# Mutating a minibinder against a GlxA family transcriptional regulator

The target was an actinomycete GlxA family transcriptional regulator with an amidase domain, represented by a sequence that may cover only one domain: MATRVARGIVAAPHREGGQAQYVTRPAAPPERGALSVTMDWALRNLDAPLTVADLAAHASVSERTFARIFTAQLGVSPIRWLTAARIGRARELLETTSADVDHIGRACGLGSPANFRHHFRRATGTTPTGYRRTFGAGPAA

The starting design was a minibinder of 78 residues: SEQEKAMPLVWVFPDALFKYLRLISEAETPEERERLLREGLEEFERKARETGASEGAIRFLLDSLRHALRSKIREKDQ

The site was largely helical. Helix 1 of the binder lay along a nonpolar stretch of the target around Trp81, Ala84, Ala85 and Gly88, bordered by the charged Arg80, Arg91 and Glu92. Helix 3 covered a neighbouring patch that included target Leu35, Met39 and Leu74. All structures and changes in binding described here were computed, and none was measured experimentally.

## 1. F18W and H67Y

The first candidate combined F18W in helix 1 with H67Y in helix 3. Binder Phe18 had rested against target Gly88, Arg89 and Glu92, while His67 had only grazed target Asp40.

The modelled interaction became stronger, and both mutations were carried forward. Trp18 kept the old contacts and also reached target Leu43 and Leu46, while Tyr67 settled against target Val37 and Asp40. The pose shifted, pairing binder Arg22 with target Glu92 but breaking, among other contacts, the hydrogen bond from binder Gly56 to target Gln73. The larger rings probably buried more surface, although their contributions could not be separated.

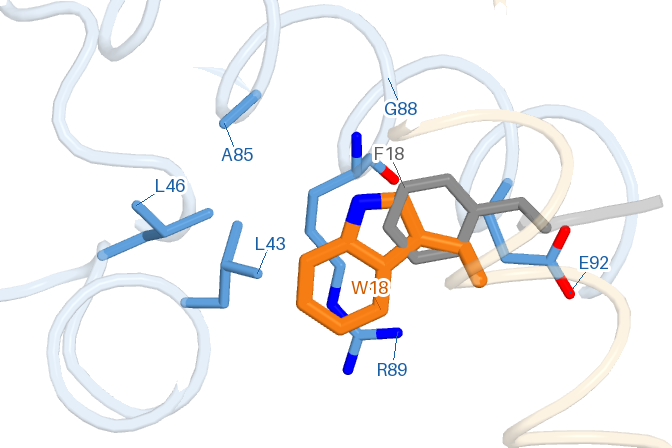
The F18W mutation, with the old side chain in gray, the new one in orange, and target Leu43, Leu46, Ala85, Gly88, Arg89 and Glu92 in blue. In every panel, a dashed line is a polar contact in that particular model; the text goes by what most predictions agree on, which may be fewer bonds.

## 2. W18R

W18R placed arginine where the binder's tryptophan had spanned target Leu43, Leu46, Gly88, Arg89 and Glu92.

The result was a far weaker modelled interaction than in the best design so far, and Trp18 was retained. The candidate could not be placed reliably on the target. Although arginine might have paired with target Glu92, its flexible, charged side chain was probably a poor substitute for a broad ring beside the leucines.

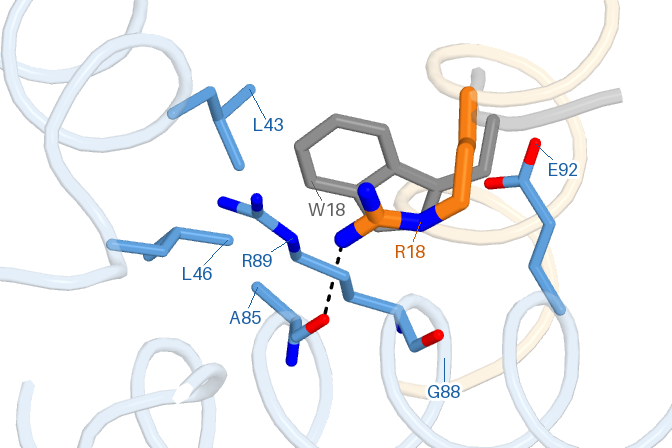
The W18R mutation among target Leu43, Leu46, Ala85, Gly88, Arg89 and Glu92.

## 3. Q3E and K76A

Q3E and K76A altered opposite ends of the binder. Neither Gln3 in helix 1 nor Lys76 in helix 3 had made lasting contact with the target.

Together they made the modelled interaction far stronger, and the candidate became the best design so far. Glu3 formed a salt bridge with target Arg80, whereas Ala76 stayed out of contact. Binder Val10 and Ala57 also engaged target Leu74, and binder Pro14 met target Gly88. The salt bridge offered the most visible explanation, but both mutations made the binder more negative, which may have suited this arginine-rich site, and neither was tested alone.

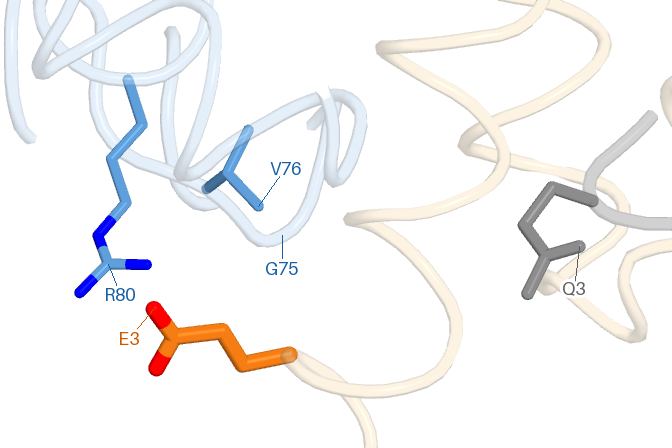
The Q3E mutation near target Gly75, Val76 and Arg80, with the old binder superimposed on the new pose.

## 4. L61K

In helix 3, L61K substituted lysine for a leucine that had leaned on target Leu74.

The modelled interaction weakened sharply, so Leu61 stayed. No dependable binding arrangement emerged. A likely cause was the cost of stripping water from a charged amine to bring it against a nonpolar part of the target.

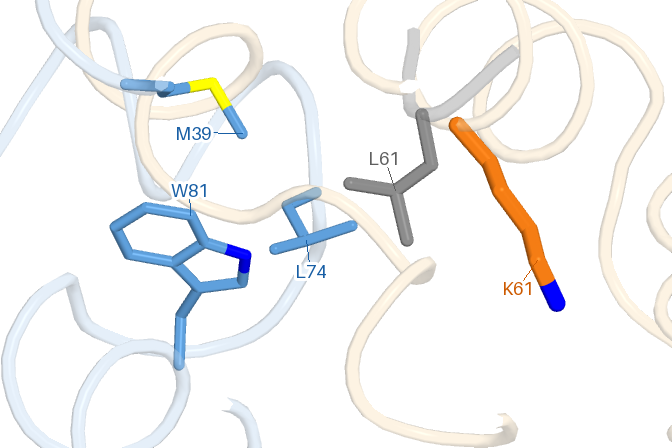
The L61K variant laid onto the earlier design's pose, beside target Met39, Leu74 and Trp81.

## 5. Y67N

Binder Tyr67 by now covered target Ser36, Val37 and Asp40, and Y67N exchanged its ring for a short amide.

This candidate was set aside, its modelled interaction being much weaker. Asn67 held no steady contact. Although binder Arg22 gained target Thr96, binder Val10, Phe60 and Ser64 lost touch with target Leu74, Phe70 and Met39, respectively. Asparagine was apparently too short to reach the target, and the wider losses suggested that the ring had helped to seat the binder.

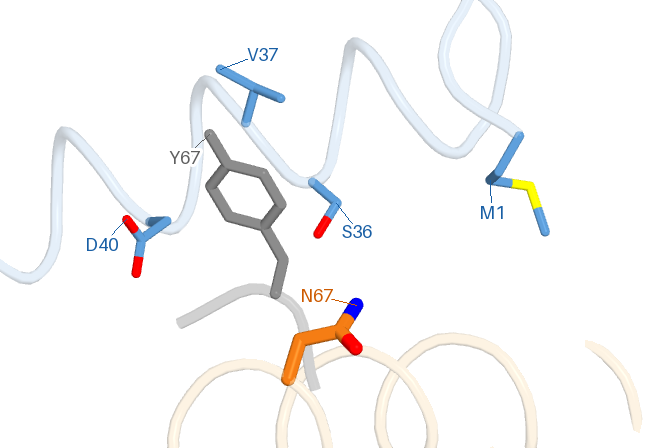
The Y67N mutation opposite target Ser36, Val37 and Asp40.

## 6. L9W and F13I

L9W and F13I redistributed bulk along helix 1. Binder Leu9 had only brushed target Leu74, while Phe13 had lain against target Leu43.

With this pair the modelled interaction was far weaker, and neither mutation was kept. The complex was too uncertain for new contacts to be read. Tryptophan may have crowded the interface, or isoleucine may have lacked the reach of phenylalanine, and the candidate could not distinguish these possibilities.

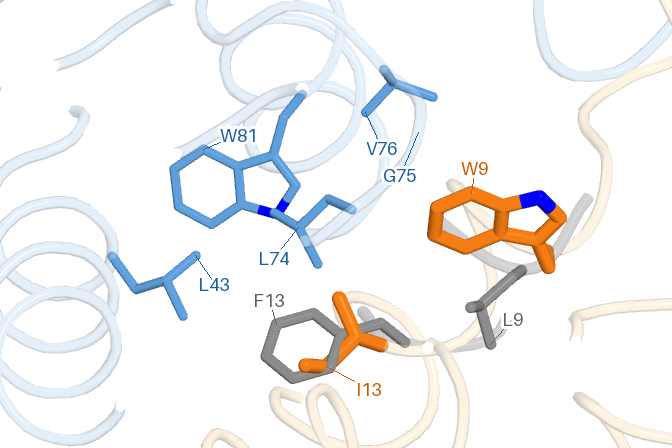
The L9W and F13I mutations with target Leu43, Leu74, Gly75, Val76 and Trp81.

## 7. E75W

Near the end of helix 3, E75W replaced a glutamate that had formed a salt bridge with target Arg44.

A large weakening of the modelled interaction followed, leaving the best design so far unchanged. The binder had no well-defined position. Tryptophan could not supply the negative charge, which suggested that the ion pair had helped to secure this end of the helix.

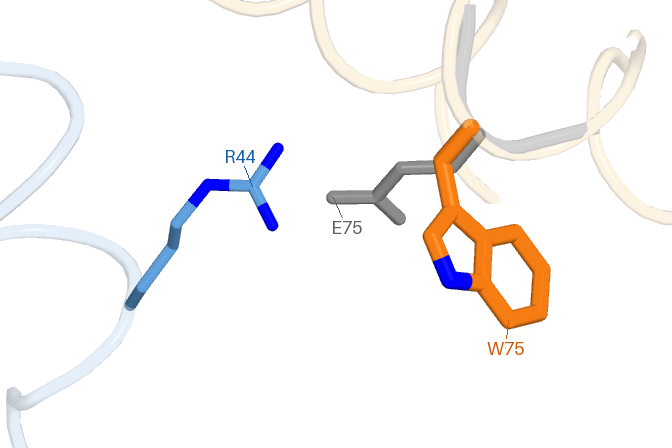
The E75W variant laid onto the earlier design's pose, next to target Arg44.

## 8. S64N

S64N introduced a somewhat larger polar side chain midway along helix 3, where binder Ser64 had touched target Met39.

The modelled interaction became much weaker, and the mutation was dropped. No trustworthy pose was available to explain the loss. Asparagine may have been hard to accommodate given how this particular design sat on the target.

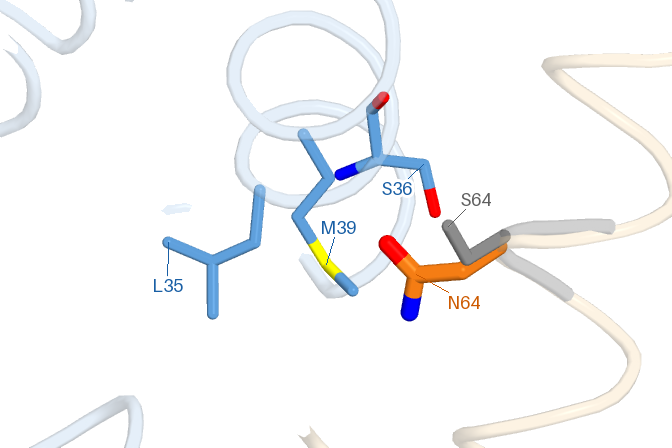
The S64N variant laid onto the earlier design's pose, near target Leu35, Ser36 and Met39.

## 9. E3Y and W18E

This candidate carried E3Y and W18E in helix 1. Binder Glu3 had paired with target Arg80. Trp18 had covered target Leu43, Leu46, Gly88, Arg89 and Glu92 and hydrogen-bonded to the backbone of target Ala85.

The pair greatly weakened the modelled interaction and was discarded. The binder's placement was again uncertain. Losing the salt bridge and putting a carboxylate beside the target's leucines were both plausible causes, and the latter agreed with the earlier response to a charge at position 18.

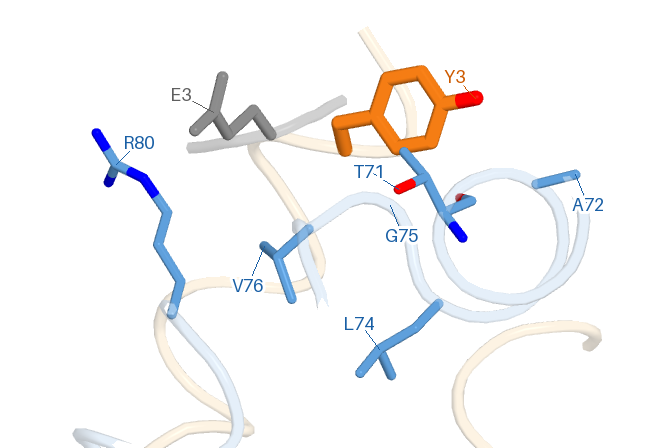
The E3Y mutation near target Leu74, Gly75, Val76 and Arg80, with the variant laid onto the earlier design's pose.

## 10. S64G

S64G removed the side chain with which binder Ser64 had contacted target Met39.

The modelled interaction grew stronger, and Gly64 entered the best design so far. Its backbone hydrogen-bonded to target Ser36, and binder Phe13 gained contact with target Trp81. Glycine usually destabilises a helix, but here it may have allowed a closer approach that outweighed the cost.

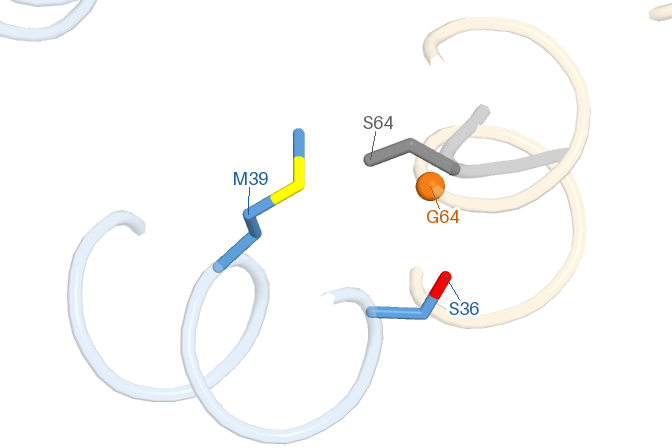
The S64G mutation beside target Ser36 and Met39.

## 11. P14V

Within helix 1, P14V replaced a proline that had been sitting against target Ala85 and Gly88.

Valine strengthened the modelled interaction and was carried forward. It kept those contacts and added target Ala84. Binder Glu3 gained contact with target Val76 and hydrogen bonds to target Ser77, although binder Phe13 left target Leu43. Valine probably fitted the shallow surface formed by these small target residues, and restoring the backbone amide hydrogen that proline lacks may also have made the helix more regular.

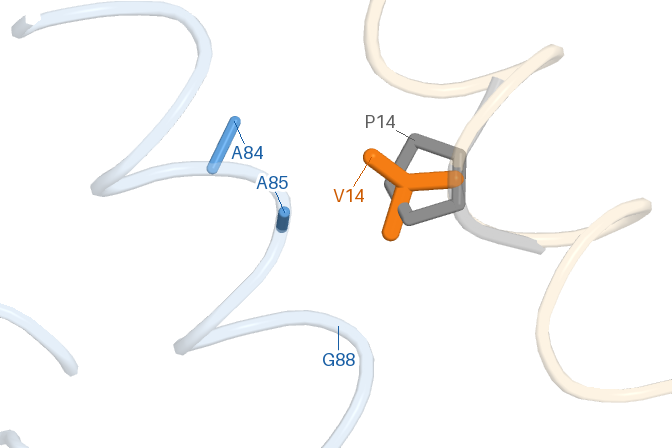
The P14V mutation against target Ala84, Ala85 and Gly88.

## 12. D15V

At the adjacent binder position, D15V removed an aspartate that had formed a salt bridge with target Arg91.

The modelled interaction was essentially unchanged, and Asp15 was retained. Val15 only skimmed target Arg91, which also lost its contact with binder Trp11. The salt bridge seemed to contribute little overall, as is common for ion pairs that compete with water.

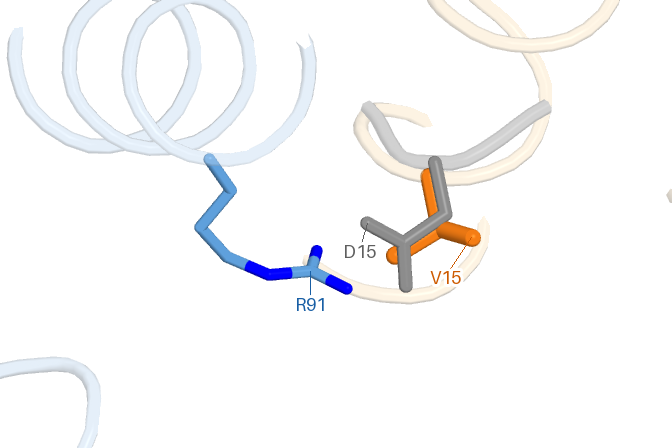
The D15V mutation beside target Arg91.

## 13. G64N

G64N put asparagine in place of binder Gly64, whose backbone had hydrogen-bonded to target Ser36.

The strength of the modelled interaction stayed about the same, so the best design so far kept glycine. Asn64 preserved the hydrogen bond and also touched target Met39. This sequence differed from candidate 8 only in having Val14, which suggested that the change in helix 1 had made the interface more tolerant of asparagine in helix 3.

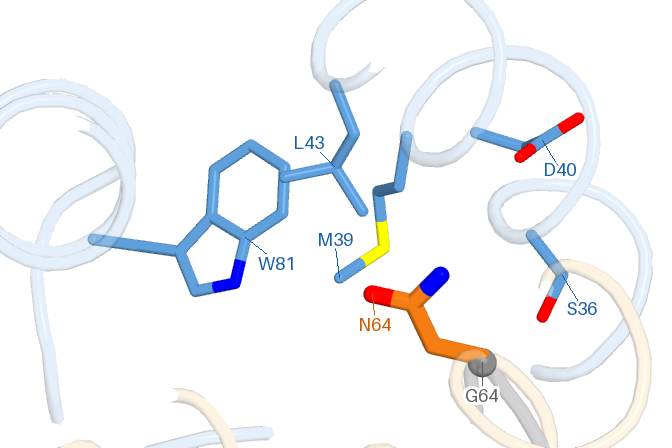
The G64N mutation with target Ser36, Met39, Asp40, Leu43 and Trp81.

## 14. V10I and L61Y

V10I and L61Y enlarged side chains in helices 1 and 3. Binder Val10 had contacted target Leu74 and Val76, and binder Leu61 had shared the same leucine.

The modelled interaction came out weaker, and both mutations were left behind. Ile10 touched target Val76 and Trp81 but no longer Leu74, against which Tyr61 remained. Binder Glu3 lost a hydrogen bond to target Ser77, while binder Met7 and Phe13 parted from target Val76 and Trp81, respectively. Extra bulk at either position may have nudged helix 1 out of its close fit.

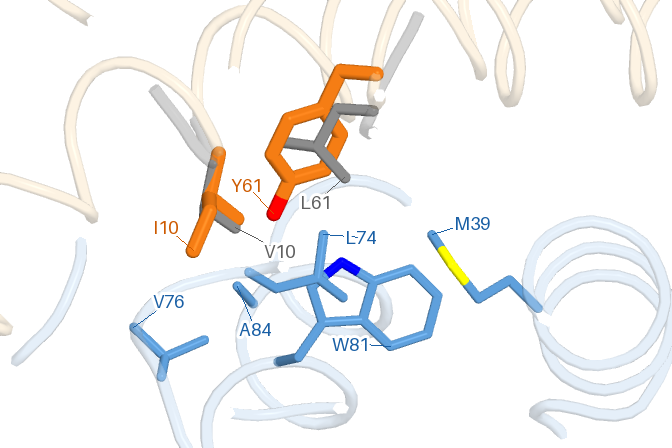
The V10I and L61Y mutations around target Met39, Leu74, Val76, Trp81 and Ala84.

## 15. E2Y

At the start of helix 1, E2Y replaced a glutamate that had made only glancing contact with target Gly75.

No appreciable change appeared in the modelled interaction, and the mutation was not adopted. Tyr2 found no consistent partner, so this position probably lay outside the working interface.

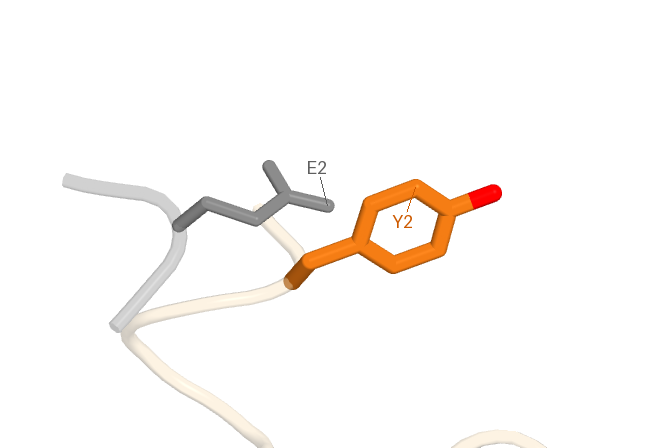
The E2Y mutation, with the old binder superimposed on the new pose and no target residue near enough to be drawn.

## 16. A57L and E75W

A57L and E75W were combined in helix 3. Binder Ala57 had rested on target Leu74, and Glu75 had paired with target Arg44.

Relative to the best design so far, the modelled interaction weakened, and neither mutation was kept. Leu57 still met target Leu74, but Trp75 made no stable contact. Binder Val10, Phe13 and Phe60 lost target Leu74, Trp81 and Phe70, respectively. The missing salt bridge was a likely contributor, and crowding by Leu57 was possible. The loss was milder than with E75W alone, but the design had since acquired Gly64 and Val14, so the difference could not be credited to A57L.

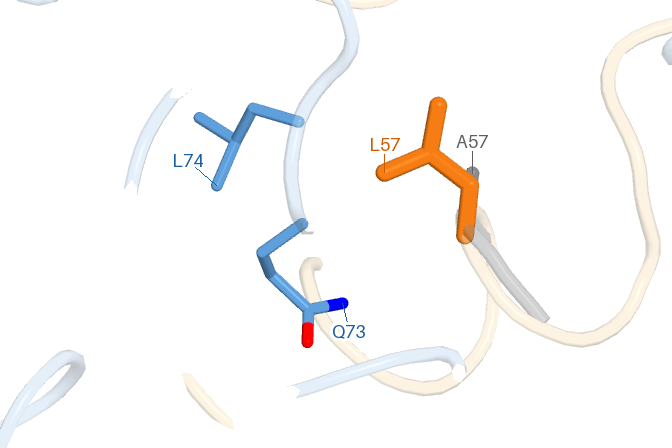
The A57L mutation near target Gln73 and Leu74, with the old binder superimposed on the new pose.

## The final design and what the target favored

The best design overall was candidate 11, which carried Q3E, P14V, F18W, S64G, H67Y and K76A: SEEEKAMPLVWVFVDALWKYLRLISEAETPEERERLLREGLEEFERKARETGASEGAIRFLLDGLRYALRSKIREADQ

Its modelled interaction was far stronger than that of the starting design, and its interface was predicted with confidence.

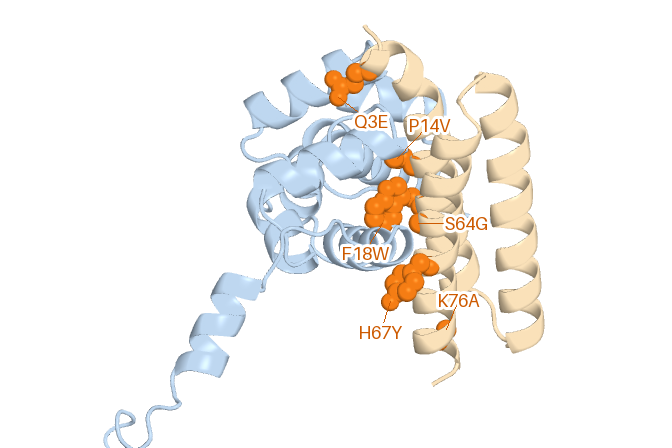
The whole final complex, with the target in pale blue, the binder in pale orange and the side chains that differ from the start as orange spheres.

On binder helix 1, the predictions favored a large aromatic side chain at position 18, where tryptophan reached from target Leu43 and Leu46 to Gly88 and Glu92. They preferred valine to proline at position 14, over target Ala84, Ala85 and Gly88. Glutamate at position 3, facing target Ser77 and Arg80, also appeared favorable, although it was never changed alone. On helix 3, they favored leucine at position 61 against target Leu74, an aromatic ring at 67 over target Val37 and Asp40, and an acidic residue at 75 opposite target Arg44. Glycine was preferred to serine at position 64, with asparagine comparable only once Val14 was present. Binder Trp11 and Phe60 made broad contacts but were never varied.

The predictions argued against charges at binder positions 18 and 61, a short polar side chain at 67 and tryptophan at 75. They also disfavored added bulk at positions 10 and 61 together, and L9W combined with F13I, whereas positions 2 and 15 tolerated the substitutions tried. Overall, they favored a closely fitted nonpolar centre, flanked by aromatic rings and by acidic residues facing target Arg44 and Arg80.